Designing a minibinder against a 2Fe-2S ferredoxin-type domain

Our target is a 2Fe-2S ferredoxin-type domain-containing protein from Myxococcota, and the sequence we use may be one domain of a longer protein. Proteins of this family hold an iron-sulfur cluster with cysteine side chains and pass electrons.

The target's sequence: MPTVTFESADGSIKKTVDAPKGGSLADLCDDHEAPIPFSCRSASCATCHIEVLEGAEALLPPEDEELDVLEAIDAAPPRFRLACCAKMKAGAATVRVRAQNDY

The binder is a minibinder of 89 residues, and we begin from this design: SKEEMIEIQIHTMKKMLKKGVEKGYISEDVANELARKFTEALKAALDDPEEYEKVIKEIEDIANKLPEEGREHVKKLIRIIRRFVKSLQ

The predicted pose of the binder on its target:
């Protein structure tokens, strides 16, 4: 069963969820109250900035809008992503991510 | 609230300017001036679109006087803020 683990910025909270059809990390966060902060949800801030600790290859590559923000904060993919933009490939395996912000 | 999103965005833009200084793309003096102007633009974004556009133009003028790396970094920040303000609609 494909899974995603979401960790809070200090690592104190970890939420592992089943992702049988893959899909948007933001939707999974919303459905399961994962500890990733969001604000704009439109690739226009960095609030949902995450480090991909495991399974980066299971995420679709970032598009130009996401790249603008990542480059502006000097946080290169695939290690760093915006959770509001990140989507799992079909048939994805295990993904583990950690928030970079705690507000 | 939209006001809370704006305060977070002000913090974000300042962080991005600081990264530009750390990477050597812009001077600290330029970053401080741009931080003030991005703050002014964001505070005007909801209630005074003419002031918002005026301040964005001032930021563009500053960017156009910078060497290539600084100019491109600031133009990227302008794209980000315009996308953010559009998302508040």

Where on the target does it sit? One part of the site is a loop running from Ser39 to Thr47, rich in serine, alanine and cysteine. The other is a helical stretch from Glu65 to Ile73, where acidic residues (Glu65, Asp68, Glu71) alternate with greasy ones (Val69, Ala72, Ile73). Asp74 and Tyr103 lie nearby. The binder meets this surface with its first and fourth helices. Structures and effects alike are computed from models of the interface; nothing here is measured at the bench. Each mutant is built on the best design so far, and we ask how it compares.

Let us start on the binder's fourth helix. Arg83 hydrogen-bonds to the backbone of the target's Ala43 and Glu65, rests against Ser44 and Glu65, and forms a salt bridge with Asp68. Consider a statement: the swap of arginine 83 to leucine would impair recognition of the target. True? True; recognition is predicted to be badly impaired. The model finds no reliable placement for this mutant, so we cannot read new contacts. Probably the loss of charge matters, since leucine cannot pair with an acid. The starting design stays.

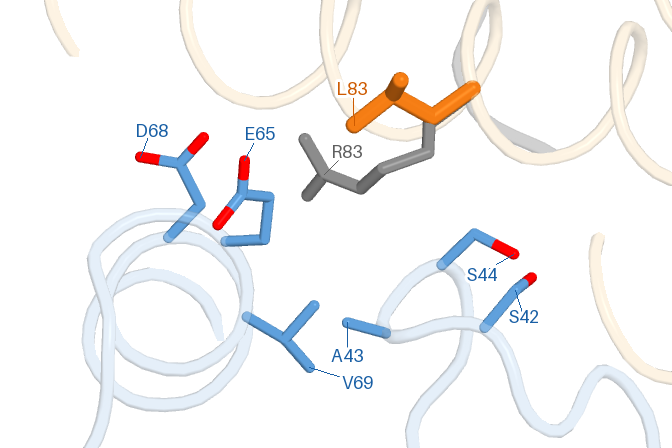
Arginine 83 to leucine, laid onto the earlier design's pose, with the binder's old side chain in gray, the new one in orange, and target residues including Ala43, Glu65 and Asp68 in blue. Each close-up shows one of several predicted models, with close polar atoms joined by dashes; some don't hold up in repeat predictions, and the text doesn't count them.

Now three swaps together: methionine 5 to glutamine, isoleucine 80 to arginine, and phenylalanine 84 to leucine. In the binder, Met5 touches the target's Cys40, Ile80 covers Ser44, Asp68 and Val69, and Phe84 lies on Cys40 and Ser44. Would this be considered an affinity-maturing change? No, it is predicted to erode affinity severely. The modelled pose is too uncertain to interpret. Two of the swaps put polar groups where greasy ones sat, a plausible cause, but the three cannot be separated. We keep the starting design.

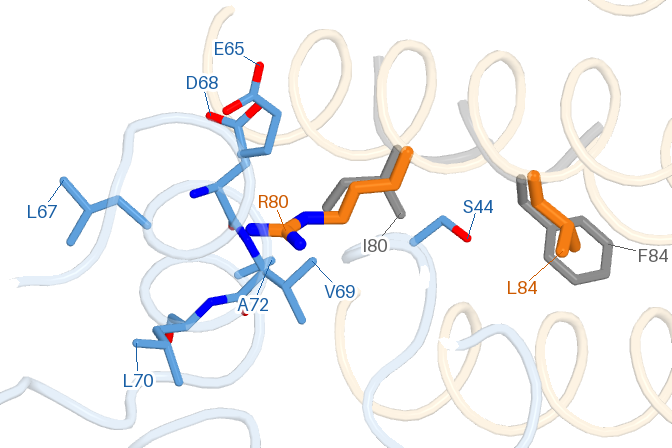
Isoleucine 80 to arginine and phenylalanine 84 to leucine, laid onto the earlier design's pose, near the target's Ser44, Asp68 and Val69.

What about the edge of the site? His11, on the binder's first helix, makes only slight contact with the target's Tyr103. Would histidine 11 to glutamine be a gain or a loss for binding to the target? Neither one, by prediction: the mutant comes out about level. Gln11 has no lasting contact with the target, and there was little to lose. The starting design remains our reference.

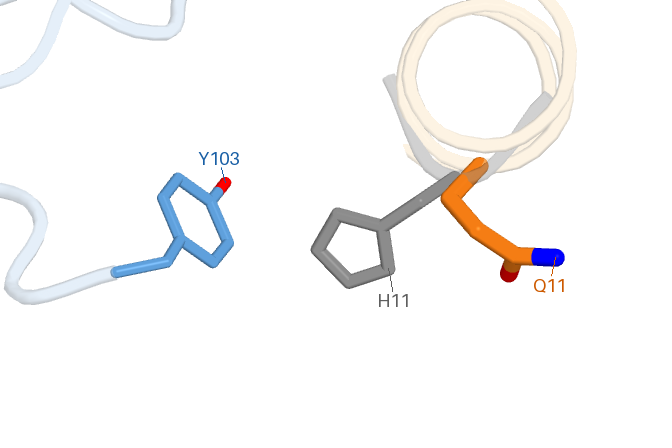
Histidine 11 to glutamine, beside the target's Tyr103.

Back to Arg83, with its hydrogen bonds to the backbone of the target's Ala43 and Glu65 and its salt bridge to Asp68. This time the positive charge stays. The swap of arginine 83 to lysine would impair recognition of the target. True? True, and the predicted impairment is large. Lys83 hydrogen-bonds to the backbone of Ser42 instead, packs against Ser42, Ser44 and Glu65, and pairs with Glu65 rather than Asp68. Elsewhere, the binder's Met5, Ile8 and Thr12 lose their contacts with the target's Cys40, Ser39 and Cys45. It seems that a positive charge alone does not replace arginine here. The mutant is set aside.

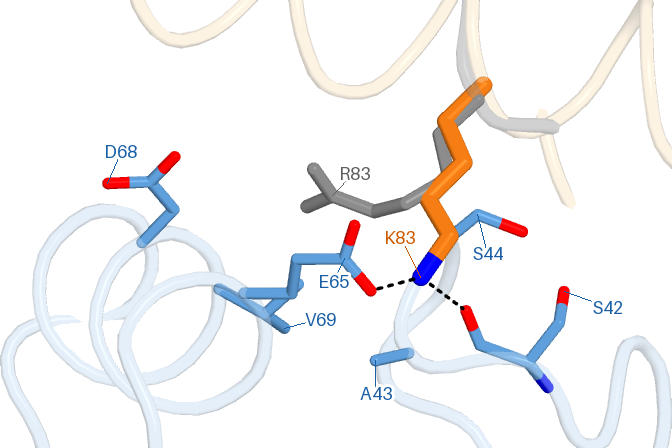
Arginine 83 to lysine, among the target's Ser42, Ala43, Glu65 and Asp68.

Next, methionine 16 to glutamine, lysine 19 to aspartate, and lysine 76 to methionine, all at once. The binder's Met16 covers the target's Ala72 and Ile73, Lys19 lies along Ile73, and Lys76 touches Asp68, Glu71 and Ala72 while pairing with Glu71. Would these be considered affinity-maturing changes? No, affinity is expected to drop steeply. No dependable pose emerges. The set strips positive charge from a binder facing an acidic surface, which may contribute, though no single swap can be blamed. Nothing is carried forward.

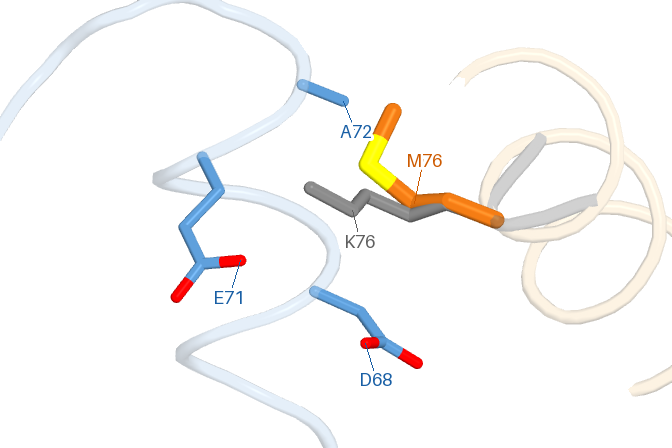
Lysine 76 to methionine, laid onto the earlier design's pose, facing the target's Asp68, Glu71 and Ala72.

Take Lys19 by itself, then, as it rests on the target's Ile73. Would lysine 19 to arginine be a gain or a loss for binding to the target? A loss, by prediction, and a clear one. Arg19 lies against Asp74 instead of Ile73, and the contacts of the binder's Met5, Ile8 and Thr12 with the target's loop disappear. Arginine's larger head group may fit less well here, but the contacts do not show why the distant ones go. Lysine stays.

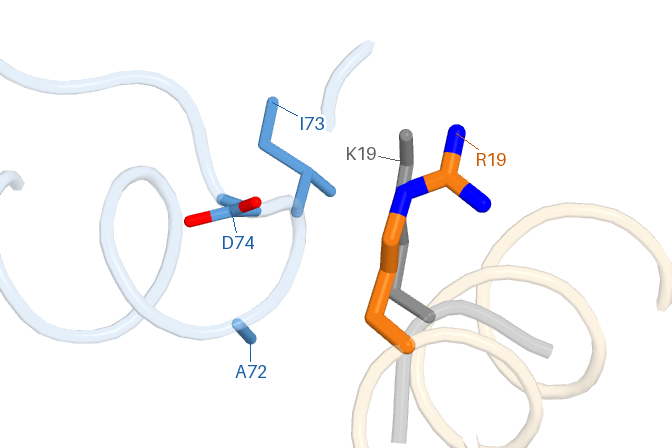
Lysine 19 to arginine, near the target's Ala72, Ile73 and Asp74.

Here is another trio: methionine 16 to arginine, histidine 73 to glutamate, and isoleucine 80 to valine. The binder's Met16 sits on the target's Ala72 and Ile73, His73 grazes Ala72, and Ile80 covers Ser44, Asp68 and Val69. Together these swaps would impair recognition of the target. True? True; the model expects a severe impairment. It offers no pose we can trust. A charge in place of greasy Met16 and a negative charge near an acidic helix are both likely suspects, but we cannot tell them apart. The starting design still stands.

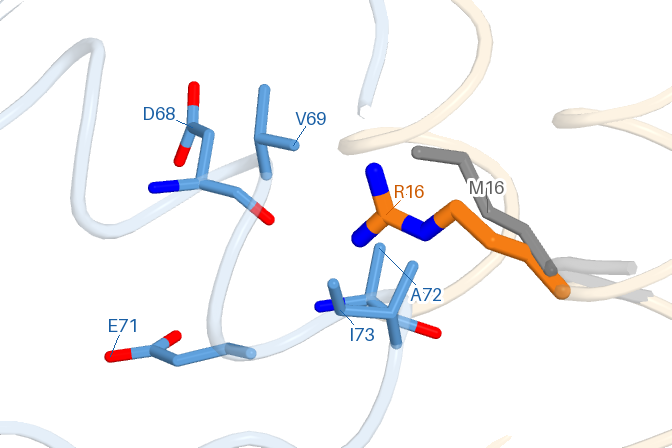
Methionine 16 to arginine, laid onto the earlier design's pose, near the target's Val69, Ala72 and Ile73.

One turn earlier on the first helix is Lys15, which only brushes the target's Asn101. Would lysine 15 to methionine be considered an affinity-maturing change? Yes, it is predicted to mature affinity. Met15 now packs against the target's Ile73, and a greasy side chain beside a greasy residue is a likely reason. This mutant becomes the best design so far, so methionine 15 is carried forward.

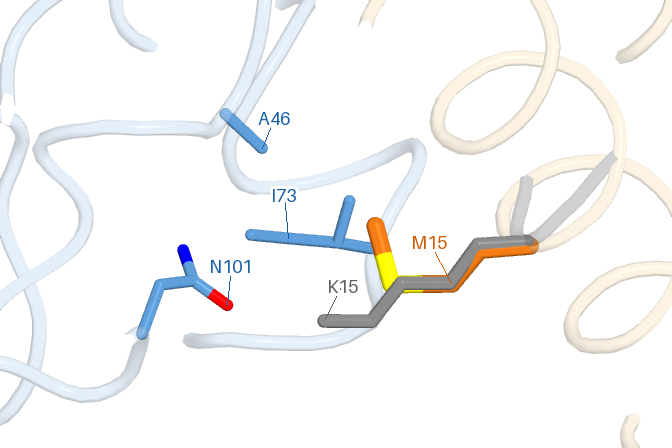
Lysine 15 to methionine, near the target's Ala46, Ile73 and Asn101.

On that new background, we change histidine 11 to phenylalanine, methionine 16 to tyrosine, and isoleucine 80 to serine. The binder's His11 has no lasting contact now, Met16 packs on the target's Val69, Ala72 and Ile73, and Ile80 covers Ser44, Asp68 and Val69. Would the trio be a gain or a loss for binding to the target? A loss, and a heavy one in the prediction. The pose cannot be relied on. Serine is small and polar where isoleucine was greasy, which may hurt, but the blame is shared among three swaps. The design with methionine 15 stays.

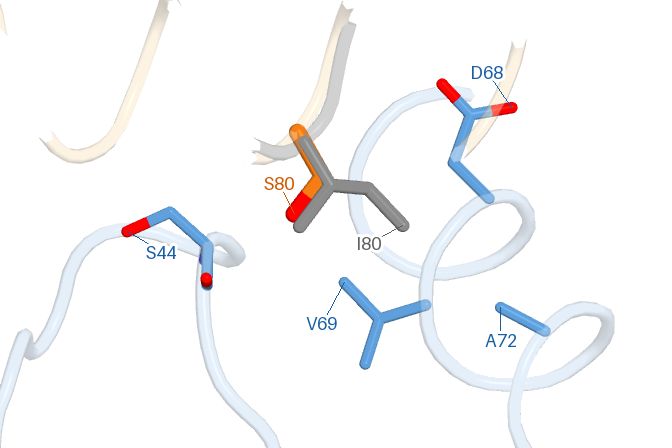
Isoleucine 80 to serine, laid onto the earlier design's pose, near the target's Ser44, Asp68 and Val69.

At the far end of the first helix, the binder's Lys23 packs against the target's Asp74 and forms a salt bridge with it. The swap of lysine 23 to arginine would impair recognition of the target. True? Not true; recognition is predicted to stay steady. Arg23 touches the same Asp74 and keeps the salt bridge, as we might expect when one positive charge replaces another. The swap is not carried forward.

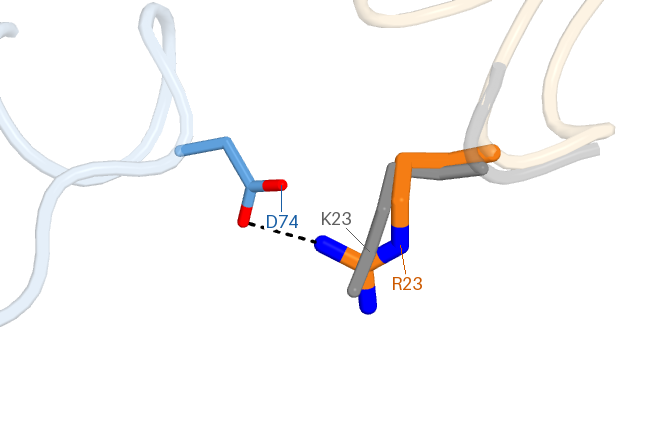
Lysine 23 to arginine, beside the target's Asp74.

Arg83 again: it hydrogen-bonds to the backbone of the target's Ala43, packs on Ser44 and Glu65, and pairs with Asp68. Would arginine 83 to valine be considered an affinity-maturing change? No, it is predicted to erode affinity greatly. Val83 touches only Ser44. A short, uncharged side chain cannot make the salt bridge, which likely explains much of the loss. Arginine stays.

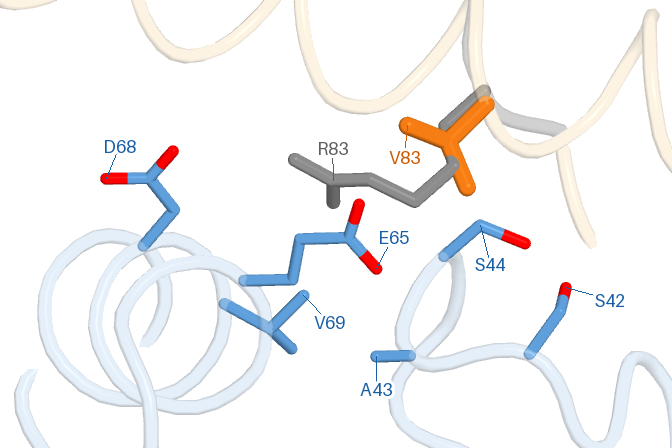
Arginine 83 to valine, among the target's Ala43, Ser44, Glu65 and Asp68.

And His11, which has no steady partner on the target in the best design so far? Would histidine 11 to leucine be a gain or a loss for binding to the target? Neither one; the model sees little difference. Leu11 finds no steady partner either, so a greasy side chain appears to bring nothing by itself here. Histidine is kept.

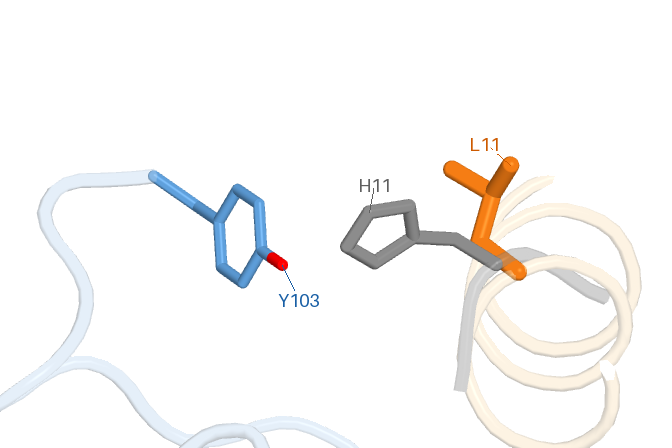
Histidine 11 to leucine, beside the target's Tyr103.

Three swaps now bring in arginine: lysine 23, glutamate 72 and lysine 76 each change to it. The binder's Lys23 pairs with the target's Asp74, Glu72 has no lasting contact, and Lys76 packs on Asp68, Glu71 and Ala72 while pairing with Glu71. Together they would impair recognition of the target. True? Not true; recognition is predicted to improve. Arg23 now hydrogen-bonds to the backbone of Glu71 and pairs with both Glu71 and Asp74. Arg76 keeps its packing but pairs with Asp68, while Arg72 still touches nothing steadily. Added positive charge facing an acidic surface is a reasonable explanation. Arginine 23 alone made no difference earlier, so the gain needs at least one of the other two, and we cannot say which. All three are carried forward with methionine 15.

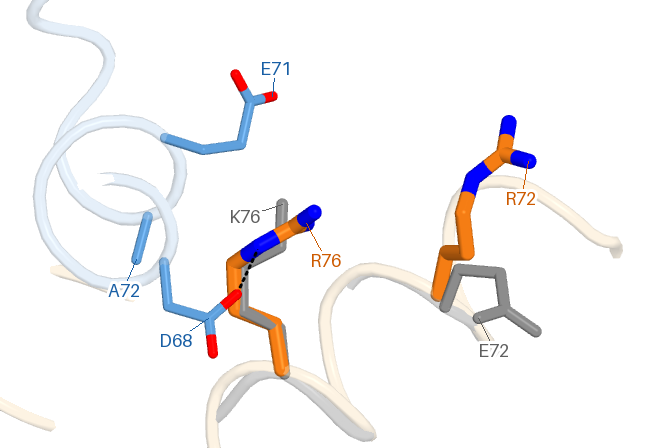
Lysine 76 to arginine and glutamate 72 to arginine, near the target's Asp68, Glu71 and Ala72.

From there, try lysine 19 to tryptophan, arginine 23 to asparagine, and arginine 83 to tyrosine. The binder's Lys19 packs on the target's Ile73, Arg23 pairs with Glu71 and Asp74, and Arg83 holds the backbone of Ala43 and pairs with Asp68. Would this be considered an affinity-maturing change? No, a large loss of affinity is predicted. The new arrangement is too uncertain to describe. Two positive charges that paired with acids are gone, a probable factor, though the swaps are not tested apart. The best design so far is unchanged.

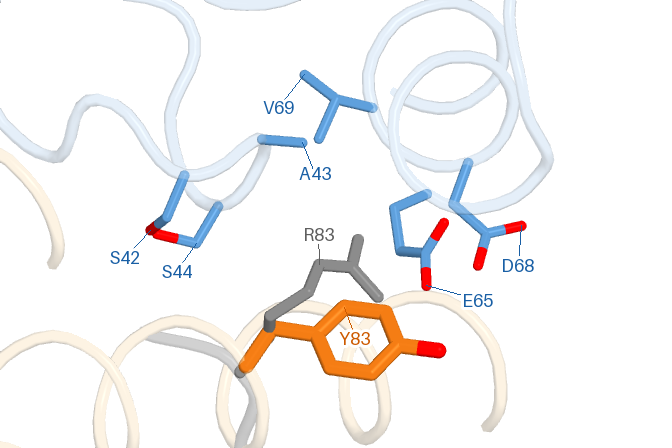
Arginine 83 to tyrosine, among the target's Ala43, Ser44, Glu65 and Asp68.

Now a milder-looking set: histidine 11 to methionine, lysine 19 to alanine, and isoleucine 81 to valine. The binder's His11 grazes the target's Tyr103, Lys19 packs on Ile73, and Ile81 has no steady contact. Would it be a gain or a loss for binding to the target? Neither one, as far as the prediction can tell. Met11 packs on Tyr103 and Ala19 still touches Ile73, but Met15 loses its contact with Ile73. Gains and losses may offset each other. None of the three is kept.

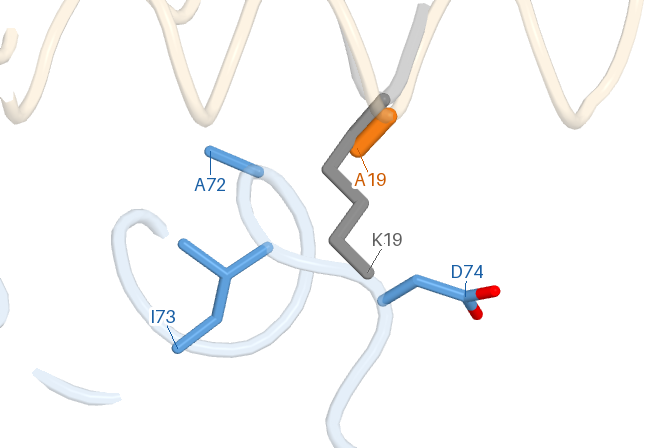
Lysine 19 to alanine, near the target's Ala72, Ile73 and Asp74.

Finally, consider methionine 15 to phenylalanine, arginine 76 to tyrosine, and arginine 83 to glutamine. The binder's Met15 packs on the target's Ile73, Arg76 pairs with Asp68 and packs on Glu71 and Ala72, and Arg83 pairs with Asp68 and hydrogen-bonds to the backbone of Ala43. The set would impair recognition of the target. True? True; a severe impairment is predicted. No trustworthy pose comes out. Both arginines that pair with Asp68 lose their charge, a likely contributor, but the share of each swap is unknown.

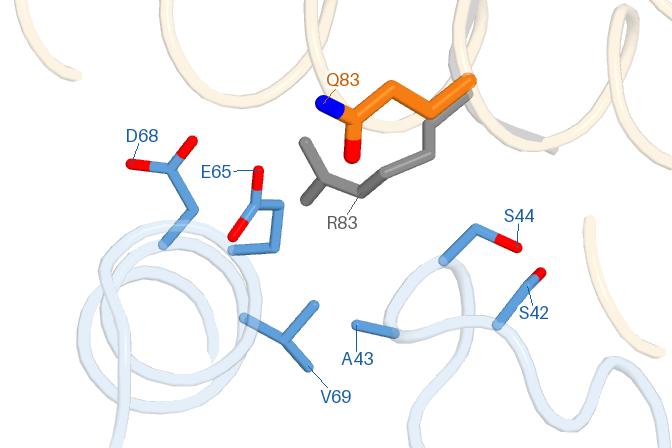
Arginine 83 to glutamine, laid onto the earlier design's pose, among the target's Ala43, Ser44, Glu65 and Asp68.

So which design is best overall? It is the one carrying methionine 15, arginine 23, arginine 72 and arginine 76, predicted to bind better than the starting design: SKEEMIEIQIHTMKMMLKKGVERGYISEDVANELARKFTEALKAALDDPEEYEKVIKEIEDIANKLPEEGRRHVKRLIRIIRRFVKSLQ

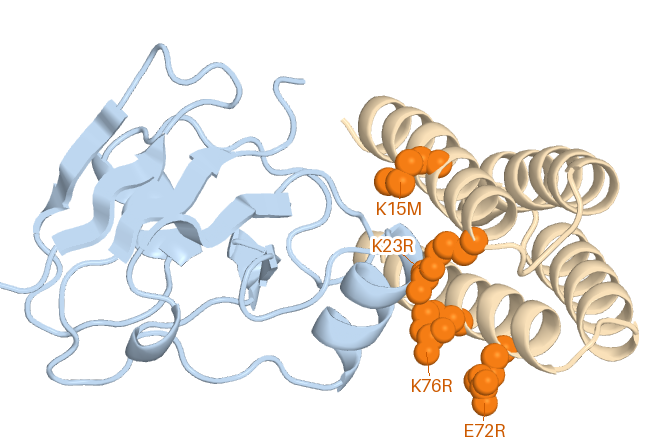
The whole final complex, target in pale blue and binder in pale orange, with the side chains that differ from the start shown as orange spheres.

What, then, does this target want from a binder? The predictions favor positive charge opposite its acidic residues. Position 83 is the clearest case: arginine is favored, and lysine, leucine and valine each fail badly on their own. At 76, the best design pairs arginine with Asp68; methionine and tyrosine appear there only in failing groups. At 23, lysine and arginine serve about equally when swapped alone.

The greasy patch around Val69, Ala72 and Ile73 asks for greasy partners. Methionine at 15 is favored on its own evidence. Methionine 16 and isoleucine 80 look worth keeping, since every mutant that changes them does poorly, but always alongside other swaps. The same caution covers Met5 and Phe84, which face the cysteine-bearing loop. At 19, avoid arginine; lysine works, and alanine is tolerated in company. Position 11 is forgiving: glutamine and leucine change little there, so effort is better spent elsewhere. Above all, avoid giving up the arginine at 83.